Shaping a minibinder against an AbiEi family antitoxin domain

The binder covers a surface of loops and helix, where aromatic and aliphatic side chains lie among polar and charged ones. This surface belongs to a type IV toxin-antitoxin system AbiEi family antitoxin domain-containing protein from Gammaproteobacteria. Every structure and binding outcome described here is predicted, and none is measured.

Target sequence: MYTRSFEKLAHHLKSGHVYRREDLAPYSKAVDRDLMRLSVEGLLEKVAPGLYYAPKASRFGHLPPNDKDLVKAFLRDDDFLLLSWNDYNSLGLGLTQLYNRTVVYNYKRHGVFKLGNKAFDFRRPARGFPKKLTPAFLLVDLLNNLNELADENVEALKAKIKNKLSDDLLKQAAGCAKQYGKVATKKFFAELA

Starting binder, 63 residues: SMEQFLKDLIQDLEDLHAYYSGEANKNKGDKKLNKELYAKQQIVFDALMIARAALEKVQKANQ

Folding the sequences together gives this model.
Amino acid sequence: MYTRSFEKLAHHLKSGHVYRREDLAPYSKAVDRDLMRLSVEGLLEKVAPGLYYAPKASRFGHLPPNDKDLVKAFLRDDDFLLLSWNDYNSLGLGLTQLYNRTVVYNYKRHGVFKLGNKAFDFRRPARGFPKKLTPAFLLVDLLNNLNELADENVEALKAKIKNKLSDDLLKQAAGCAKQYGKVATKKFFAELA
Amino acid sequence: SMEQFLKDLIQDLEDLHAYYSGEANKNKGDKKLNKELYAKQQIVFDALMIARAALEKVQKANQ
Repeated sequence: MYTRSFEKLAHHLKSGHVYRREDLAPYSKAVDRDLMRLSVEGLLEKVAPGLYYAPKASRFGHLPPNDKDLVKAFLRDDDFLLLSWNDYNSLGLGLTQLYNRTVVYNYKRHGVFKLGNKAFDFRRPARGFPKKLTPAFLLVDLLNNLNELADENVEALKAKIKNKLSDDLLKQAAGCAKQYGKVATKKFFAELA
Repeated sequence: SMEQFLKDLIQDLEDLHAYYSGEANKNKGDKKLNKELYAKQQIVFDALMIARAALEKVQKANQ
């Protein structure tokens, strides 16, 4: 009789949380059967091998799993920095391509992994990464990754950075580049001074 | 507290950012709608940057 086991596991779930299978196993006598039933009933969504999302409704509608929660559960670590290449558009540079790439700077994994219906590009940068995403770091990271922005005119983009971004942001990014910039990125800011 | 208010606001903005990402993923086949959803996501990200900066200021002031 698995109804009591199912109900115990279901009661343990918190909406919006991402769970590893091994974290749920203590709450069920038949965890794989209960996970399958919960998934069929829509109370969990399998988002990767061994990872499950308890769906969350919000005032904006039903949410996908939170990217930070997915990555934290996948890595078993909270020392990472998420950014989407679409977030570079917040710099106001008129980028013409919408990039569907979410990068995870971290110290554990390298490569592209599908979590939920989204691919995450895990990178282990030798230069490290800051704890928080800022406009200054976004600009440094954009410049570090110029060669991967295949559809952008690199020289036109550099000219836009010089002409459209505030001196305050450029100064902050130059400081940020000292720690997190590739050689060419540091050189770019040195040539602006 | 102002710190907790800003943390709650940031969580709401992160949820909204995630919602638009999910909607964009659901609508990959509709190029116009997909572009609009990513544009909305960008506006939310700008607001996130402002709120995160405000939280940092409040946290420094409380030290």

At the start, the binder's first helix lies along a target loop. Its Asp12 forms a salt bridge with Arg59, Leu16 and Tyr19 rest on Phe60, Asp15 meets Leu63, and Ala18 meets Pro64. On the second helix, Tyr38 hydrogen bonds to the target's Asn100, while Gln42, Phe45, Asp46 and Met49 cover a patch that includes the target's Asn89 and Ser90. Substitutions are always in the binder, and each mutant is built from and compared with the best design so far, called the template.

1. Taken together, aspartate 15 to glutamate and leucine 16 to glutamate appear to disfavor binding. In the template, Asp15 lies against the target's Leu63 and Leu16 against its Phe60. The mutant cannot be placed reliably on the target, so its contacts are unknown. A carboxylate is a poor substitute for leucine beside an aromatic ring, which may explain the loss, although the two substitutions are not separated. The template stays.

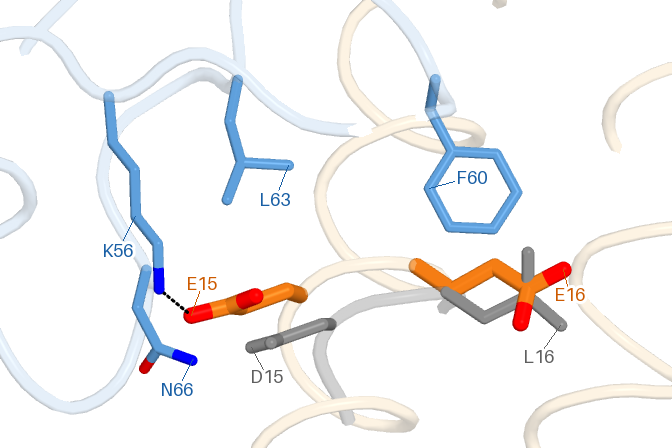
Aspartate 15 and leucine 16 to glutamate near the target's Phe60 and Leu63, with old side chains gray, new ones orange and target residues blue. Here and below, any dashes link polar atoms that lie close in one sampled model; the discussion ignores those that don't recur across predictions.

2. With serine 21 to tyrosine, glycine 22 to alanine and phenylalanine 45 to asparagine, predicted binding trails that of the template. Ser21 and Gly22 only graze the target's Lys118 and Pro64, whereas Phe45 spreads over its Asp87, Ser90 and Leu133. Again no dependable binding arrangement emerges. Losing the broad phenyl ring is a plausible cause, but so is crowding by the two enlarged residues. None of the three is kept.

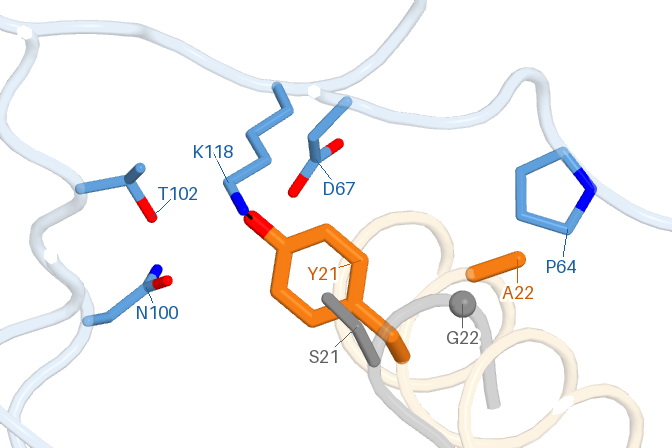
Serine 21 to tyrosine and glycine 22 to alanine, with target residues including Pro64 and Lys118.

3. Introducing histidine 17 to glutamine raises the binder's predicted affinity. His17, on the first helix, only brushes the target's Asp87, and Gln17 finds no lasting partner, so direct contacts do not explain the gain. Glutamine generally suits a helix better than histidine does, which might contribute. This mutant becomes the template.

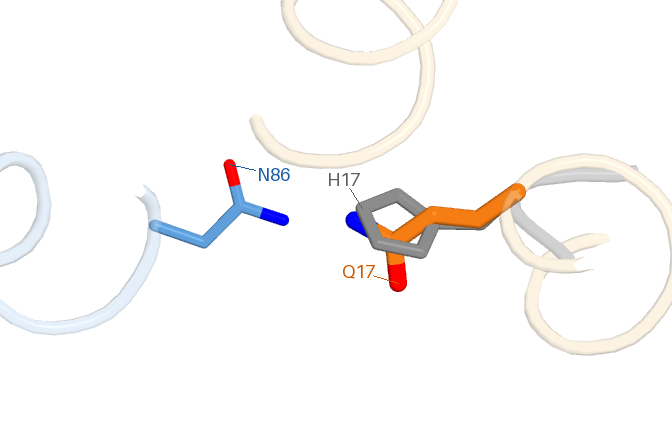
Histidine 17 to glutamine near the target's Asn86, with the two binders superimposed.

4. As a pair, asparagine 25 to aspartate and asparagine 34 to valine appear to favor binding. Position 25 lies against the target's Asn117 and Lys118 before and after, and a negative charge there could complement the lysine, although no salt bridge is seen. Position 34, on the second helix, makes no persistent contact with either side chain. Elsewhere, the binder's Phe45 gains contact with the target's Asn89. The credit cannot be divided, and both substitutions are carried forward.

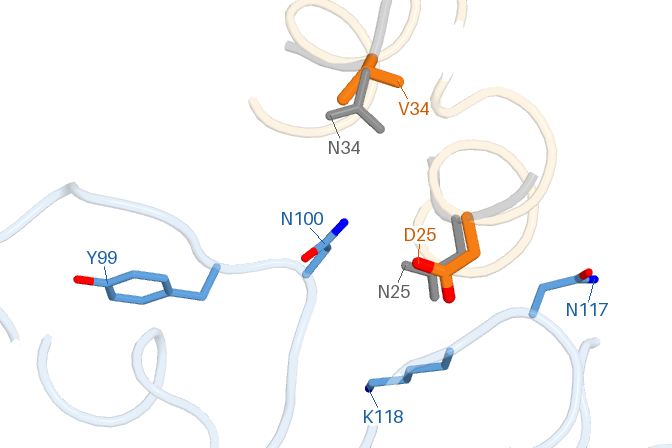
Asparagine 25 to aspartate and asparagine 34 to valine, with the target's Tyr99, Asn100, Asn117 and Lys118.

5. Modelled binding by the mutant with leucine 16 to tyrosine, phenylalanine 45 to glutamine and methionine 49 to tyrosine falls far behind that of the template. Leu16 rests on the target's Phe60 and Phe45 on its Asn89 and Ser90, while Met49 by now has no regular contact. The mutant has no trustworthy position on the target. It alters a hydrophobic contact on each helix at once, which may be more than the interface tolerates. It is discarded.

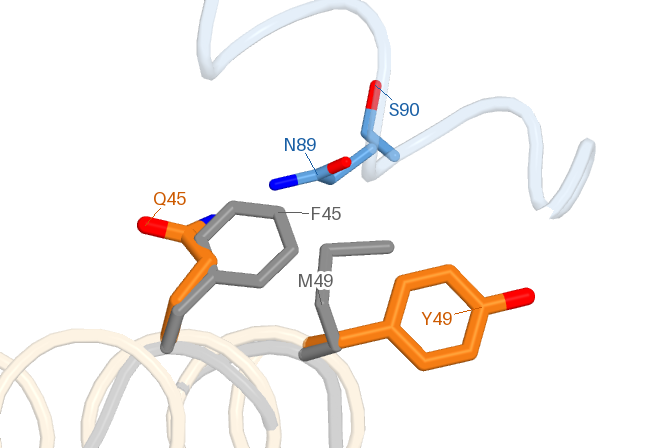
Phenylalanine 45 to glutamine and methionine 49 to tyrosine near the target's Asn89 and Ser90, with the two binders superimposed.

6. Introducing leucine 16 to phenylalanine, aspartate 25 to glutamine and tyrosine 38 to arginine sharply lowers predicted affinity. In the template, Leu16 meets the target's Phe60, Asp25 meets Asn117 and Lys118, and Tyr38 just reaches Asn100. The mutant's placement is too uncertain to give contacts. It puts a rigid ring where leucine fitted, removes a negative charge beside a target lysine and adds a positive one on the second helix. Any of these could be responsible, and none is kept.

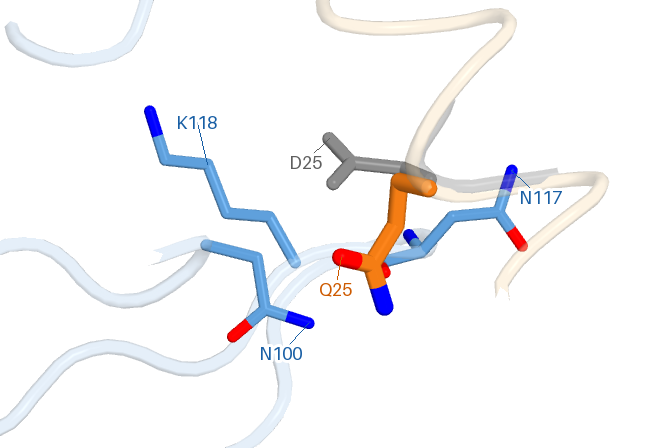
Aspartate 25 to glutamine near the target's Asn100, Asn117 and Lys118, with the two binders superimposed.

7. In combination, alanine 18 to isoleucine and lysine 28 to tyrosine appear to disfavor binding. Ile18 keeps alanine's contact with the target's Pro64 and also reaches Leu63. Lys28, in the loop between the binder's helices, hydrogen bonds to the backbone of the target's Asn117, and Tyr28 gives this up to lie against Asn100. The binder's Tyr19 also loses the target's Gly61, and Phe45 loses Asn89. Added bulk thus seems to come at the expense of the fit elsewhere, and the template stays.

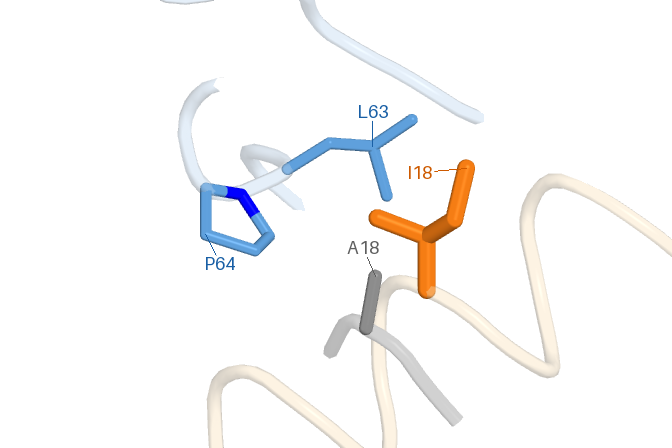
Alanine 18 to isoleucine beside the target's Leu63 and Pro64.

8. With aspartate 15 to glutamate, alanine 18 to isoleucine and methionine 49 to alanine, predicted binding falls below that of the template. Glu15 touches the target's Phe60 and Leu63 just as Asp15 does, and position 49 stays out of steady contact. Ile18 again extends to Leu63, and again the binder's Phe45 loses the target's Asn89. The repetition suggests that isoleucine nudges the binder out of position, though it is never tested alone. The mutant is set aside.

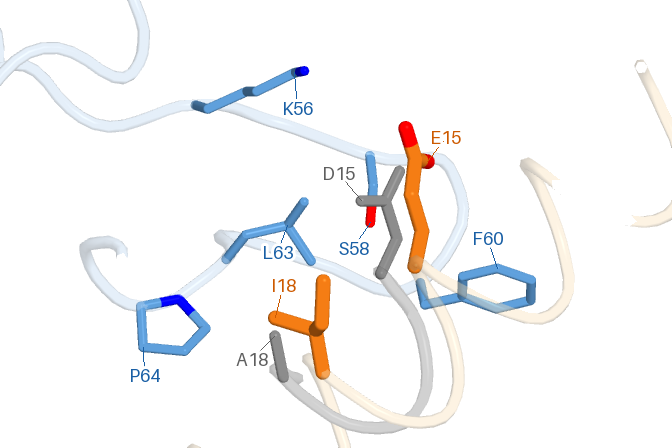
Aspartate 15 to glutamate and alanine 18 to isoleucine, with target residues including Phe60, Leu63 and Pro64.

9. Introducing aspartate 12 to glutamate, glutamine 17 to arginine and glutamine 42 to lysine leaves predicted affinity about where it is. Glu12 preserves the salt bridge to the target's Arg59, so either acid can reach it. Position 17 has no stable partner before or after. Lys42 forfeits the hydrogen bond from Gln42 to the target's Asn89, and Phe45 slips off that residue too. These losses are apparently either cheap or offset. The template is unchanged.

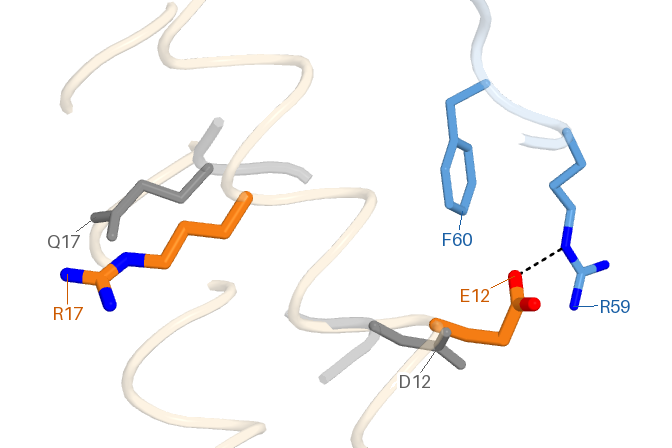
Aspartate 12 to glutamate and glutamine 17 to arginine, with the target's Arg59 and Phe60.

10. Taken on its own, glutamine 41 to valine appears to be binding-neutral. Gln41, on the second helix, has no consistent contact. Val41 settles against the target's Trp85, and the neighboring Gln42 now touches that ring as well. Valine is a natural partner for an indole, yet the new contact brings no clear predicted gain, and the mutant is not adopted.

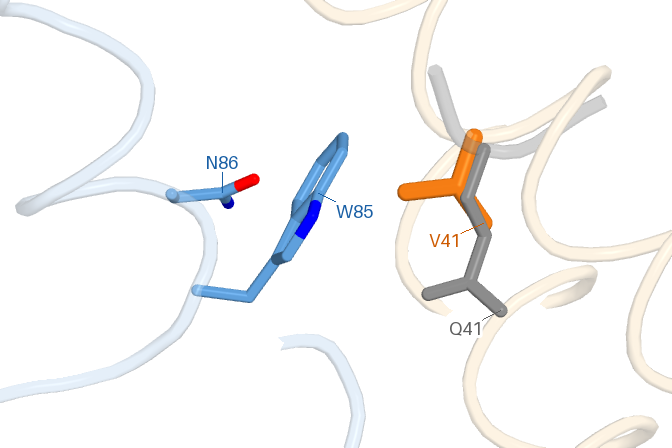
Glutamine 41 to valine near the target's Trp85 and Asn86.

11. With tyrosine 20 to leucine, serine 21 to glutamine and glutamine 41 to valine, predicted binding surpasses that of the template. Position 20 has no steady target contact in either form. Gln21, longer than the unengaged serine, hydrogen bonds to the target's Asn86, as Gln17 now does too. Val41 again meets Trp85, joined by the binder's Tyr38 and Gln42, while Val34 gains the target's Tyr99. Since Val41 alone is neutral, the gain probably needs Leu20, Gln21 or both, perhaps acting with the valine. All three enter the template.

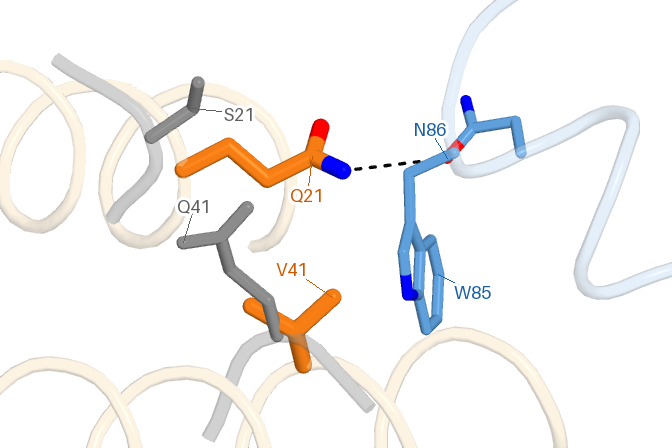
Serine 21 to glutamine and glutamine 41 to valine, with the target's Trp85 and Asn86.

12. Introducing glutamine 17 to lysine lowers predicted affinity. Gln17 hydrogen bonds to the target's Asn86, whereas Lys17 has no fixed partner. The binder's Gln21 also loses its bond to Asn86, Val34 leaves Tyr99, and Tyr38 leaves Trp85. The glutamine amide, which can both donate and accept hydrogen bonds, seems to steady this whole region. That could be why arginine is tolerated in mutant 9, whose template has no such bond to lose. Gln17 stays.

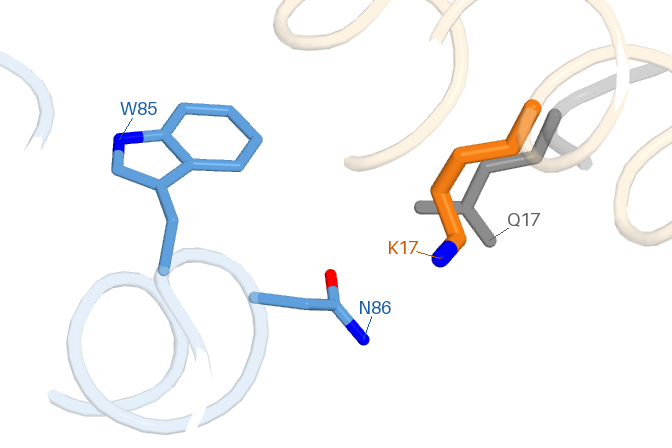
Glutamine 17 to lysine near the target's Trp85 and Asn86.

13. Together, leucine 16 to arginine and valine 34 to isoleucine appear to disfavor binding. Arg16 still lies on the target's Phe60, but brings a charge to a hydrophobic contact. Ile34, despite being larger, fails to keep valine's contact with the target's Tyr99, and the bond from Gln21 to Asn86 disappears. Either substitution could be disturbing the fit, and neither is retained.

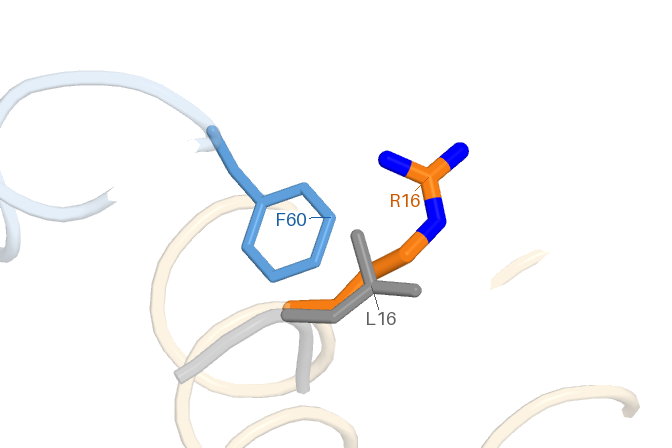
Leucine 16 to arginine beside the target's Phe60.

14. With glutamine 21 to serine and glutamine 42 to leucine, computed binding trails that of the template. Ser21 loses the hydrogen bond to the target's Asn86. Leu42 keeps contact with Trp85 and adds Thr96, but its side chain cannot hydrogen bond to Asn89. The binder's Val34 also loses Tyr99, and Phe45 loses Trp85. Mutant 9 gives up the Asn89 bond without net cost, which points tentatively to position 21 here. Both glutamines stay.

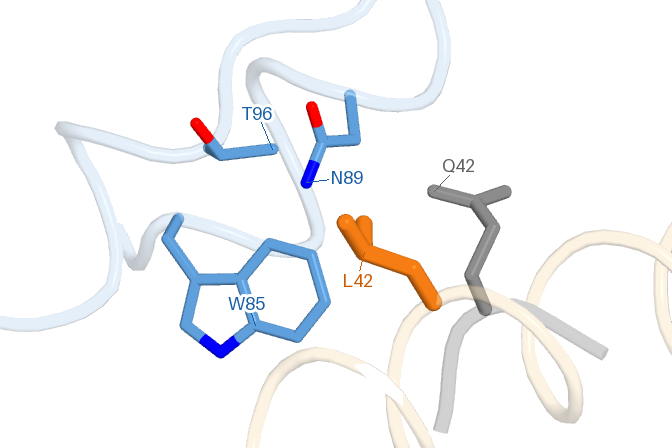
Glutamine 42 to leucine among the target's Trp85, Asn89 and Thr96.

15. Introducing tyrosine 38 to leucine and phenylalanine 45 to lysine reduces predicted affinity. Tyr38 spans the target's Trp85 and Tyr99, while Leu38 touches Leu98 instead. Phe45 covers Trp85, Asn86, Asn89 and Ser90, and Lys45 trades this for a salt bridge with Asp87. The binder's Gln17 and Gln21 release Asn86, and Val34 leaves Tyr99. The new charge pair apparently cannot make up for the lost aromatic packing and hydrogen bonds, so the template stays.

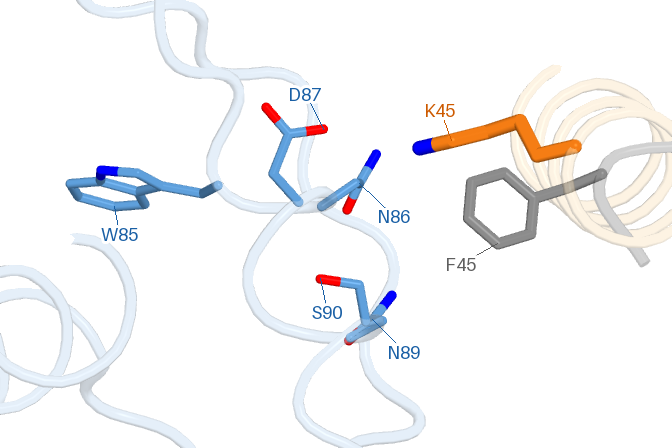
Phenylalanine 45 to lysine, with the target's Trp85, Asn86, Asp87, Asn89 and Ser90.

The best design overall is mutant 11, which carries Gln17, Leu20, Gln21, Asp25, Val34 and Val41. Its interface is modelled with confidence, and it is predicted to bind far better than the starting binder.

Final sequence: SMEQFLKDLIQDLEDLQAYLQGEADKNKGDKKLVKELYAKVQIVFDALMIARAALEKVQKANQ

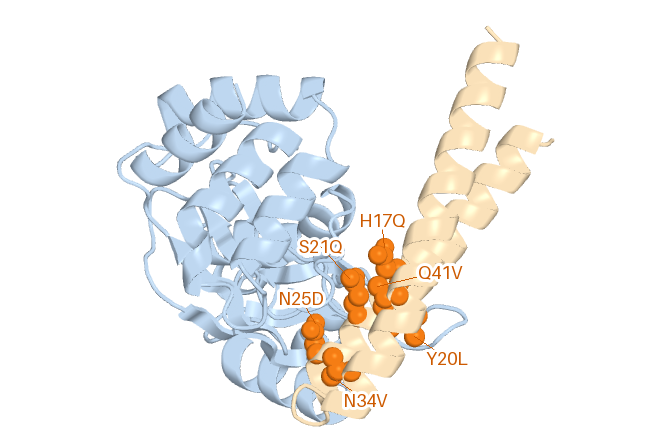
The final complex, with the target pale blue, the binder pale orange and side chains that differ from the start as orange spheres.

Along the target loop from Arg59 to Pro64, the predictions favor a binder with an acid at position 12, leucine at 16 and tyrosine at 19 against Phe60, and a small alanine at 18. They favor glutamines at 17 and 21 to hydrogen bond with the target's Asn86, and Asp25 and Lys28 facing its Asn117 and Lys118. On the second helix, they favor Val34, Tyr38, Val41 and Phe45 over the surface around the target's Trp85 and Tyr99, with Gln42 reaching Asn89.

The changes to avoid are lysine at 17 and, less certainly because they are tested only in combinations, charged or aromatic residues at 16, added bulk at 18, a shorter side chain at 21, and loss of the rings at 38 and 45. On this target, a new contact seems to be worth little if it displaces those already in place.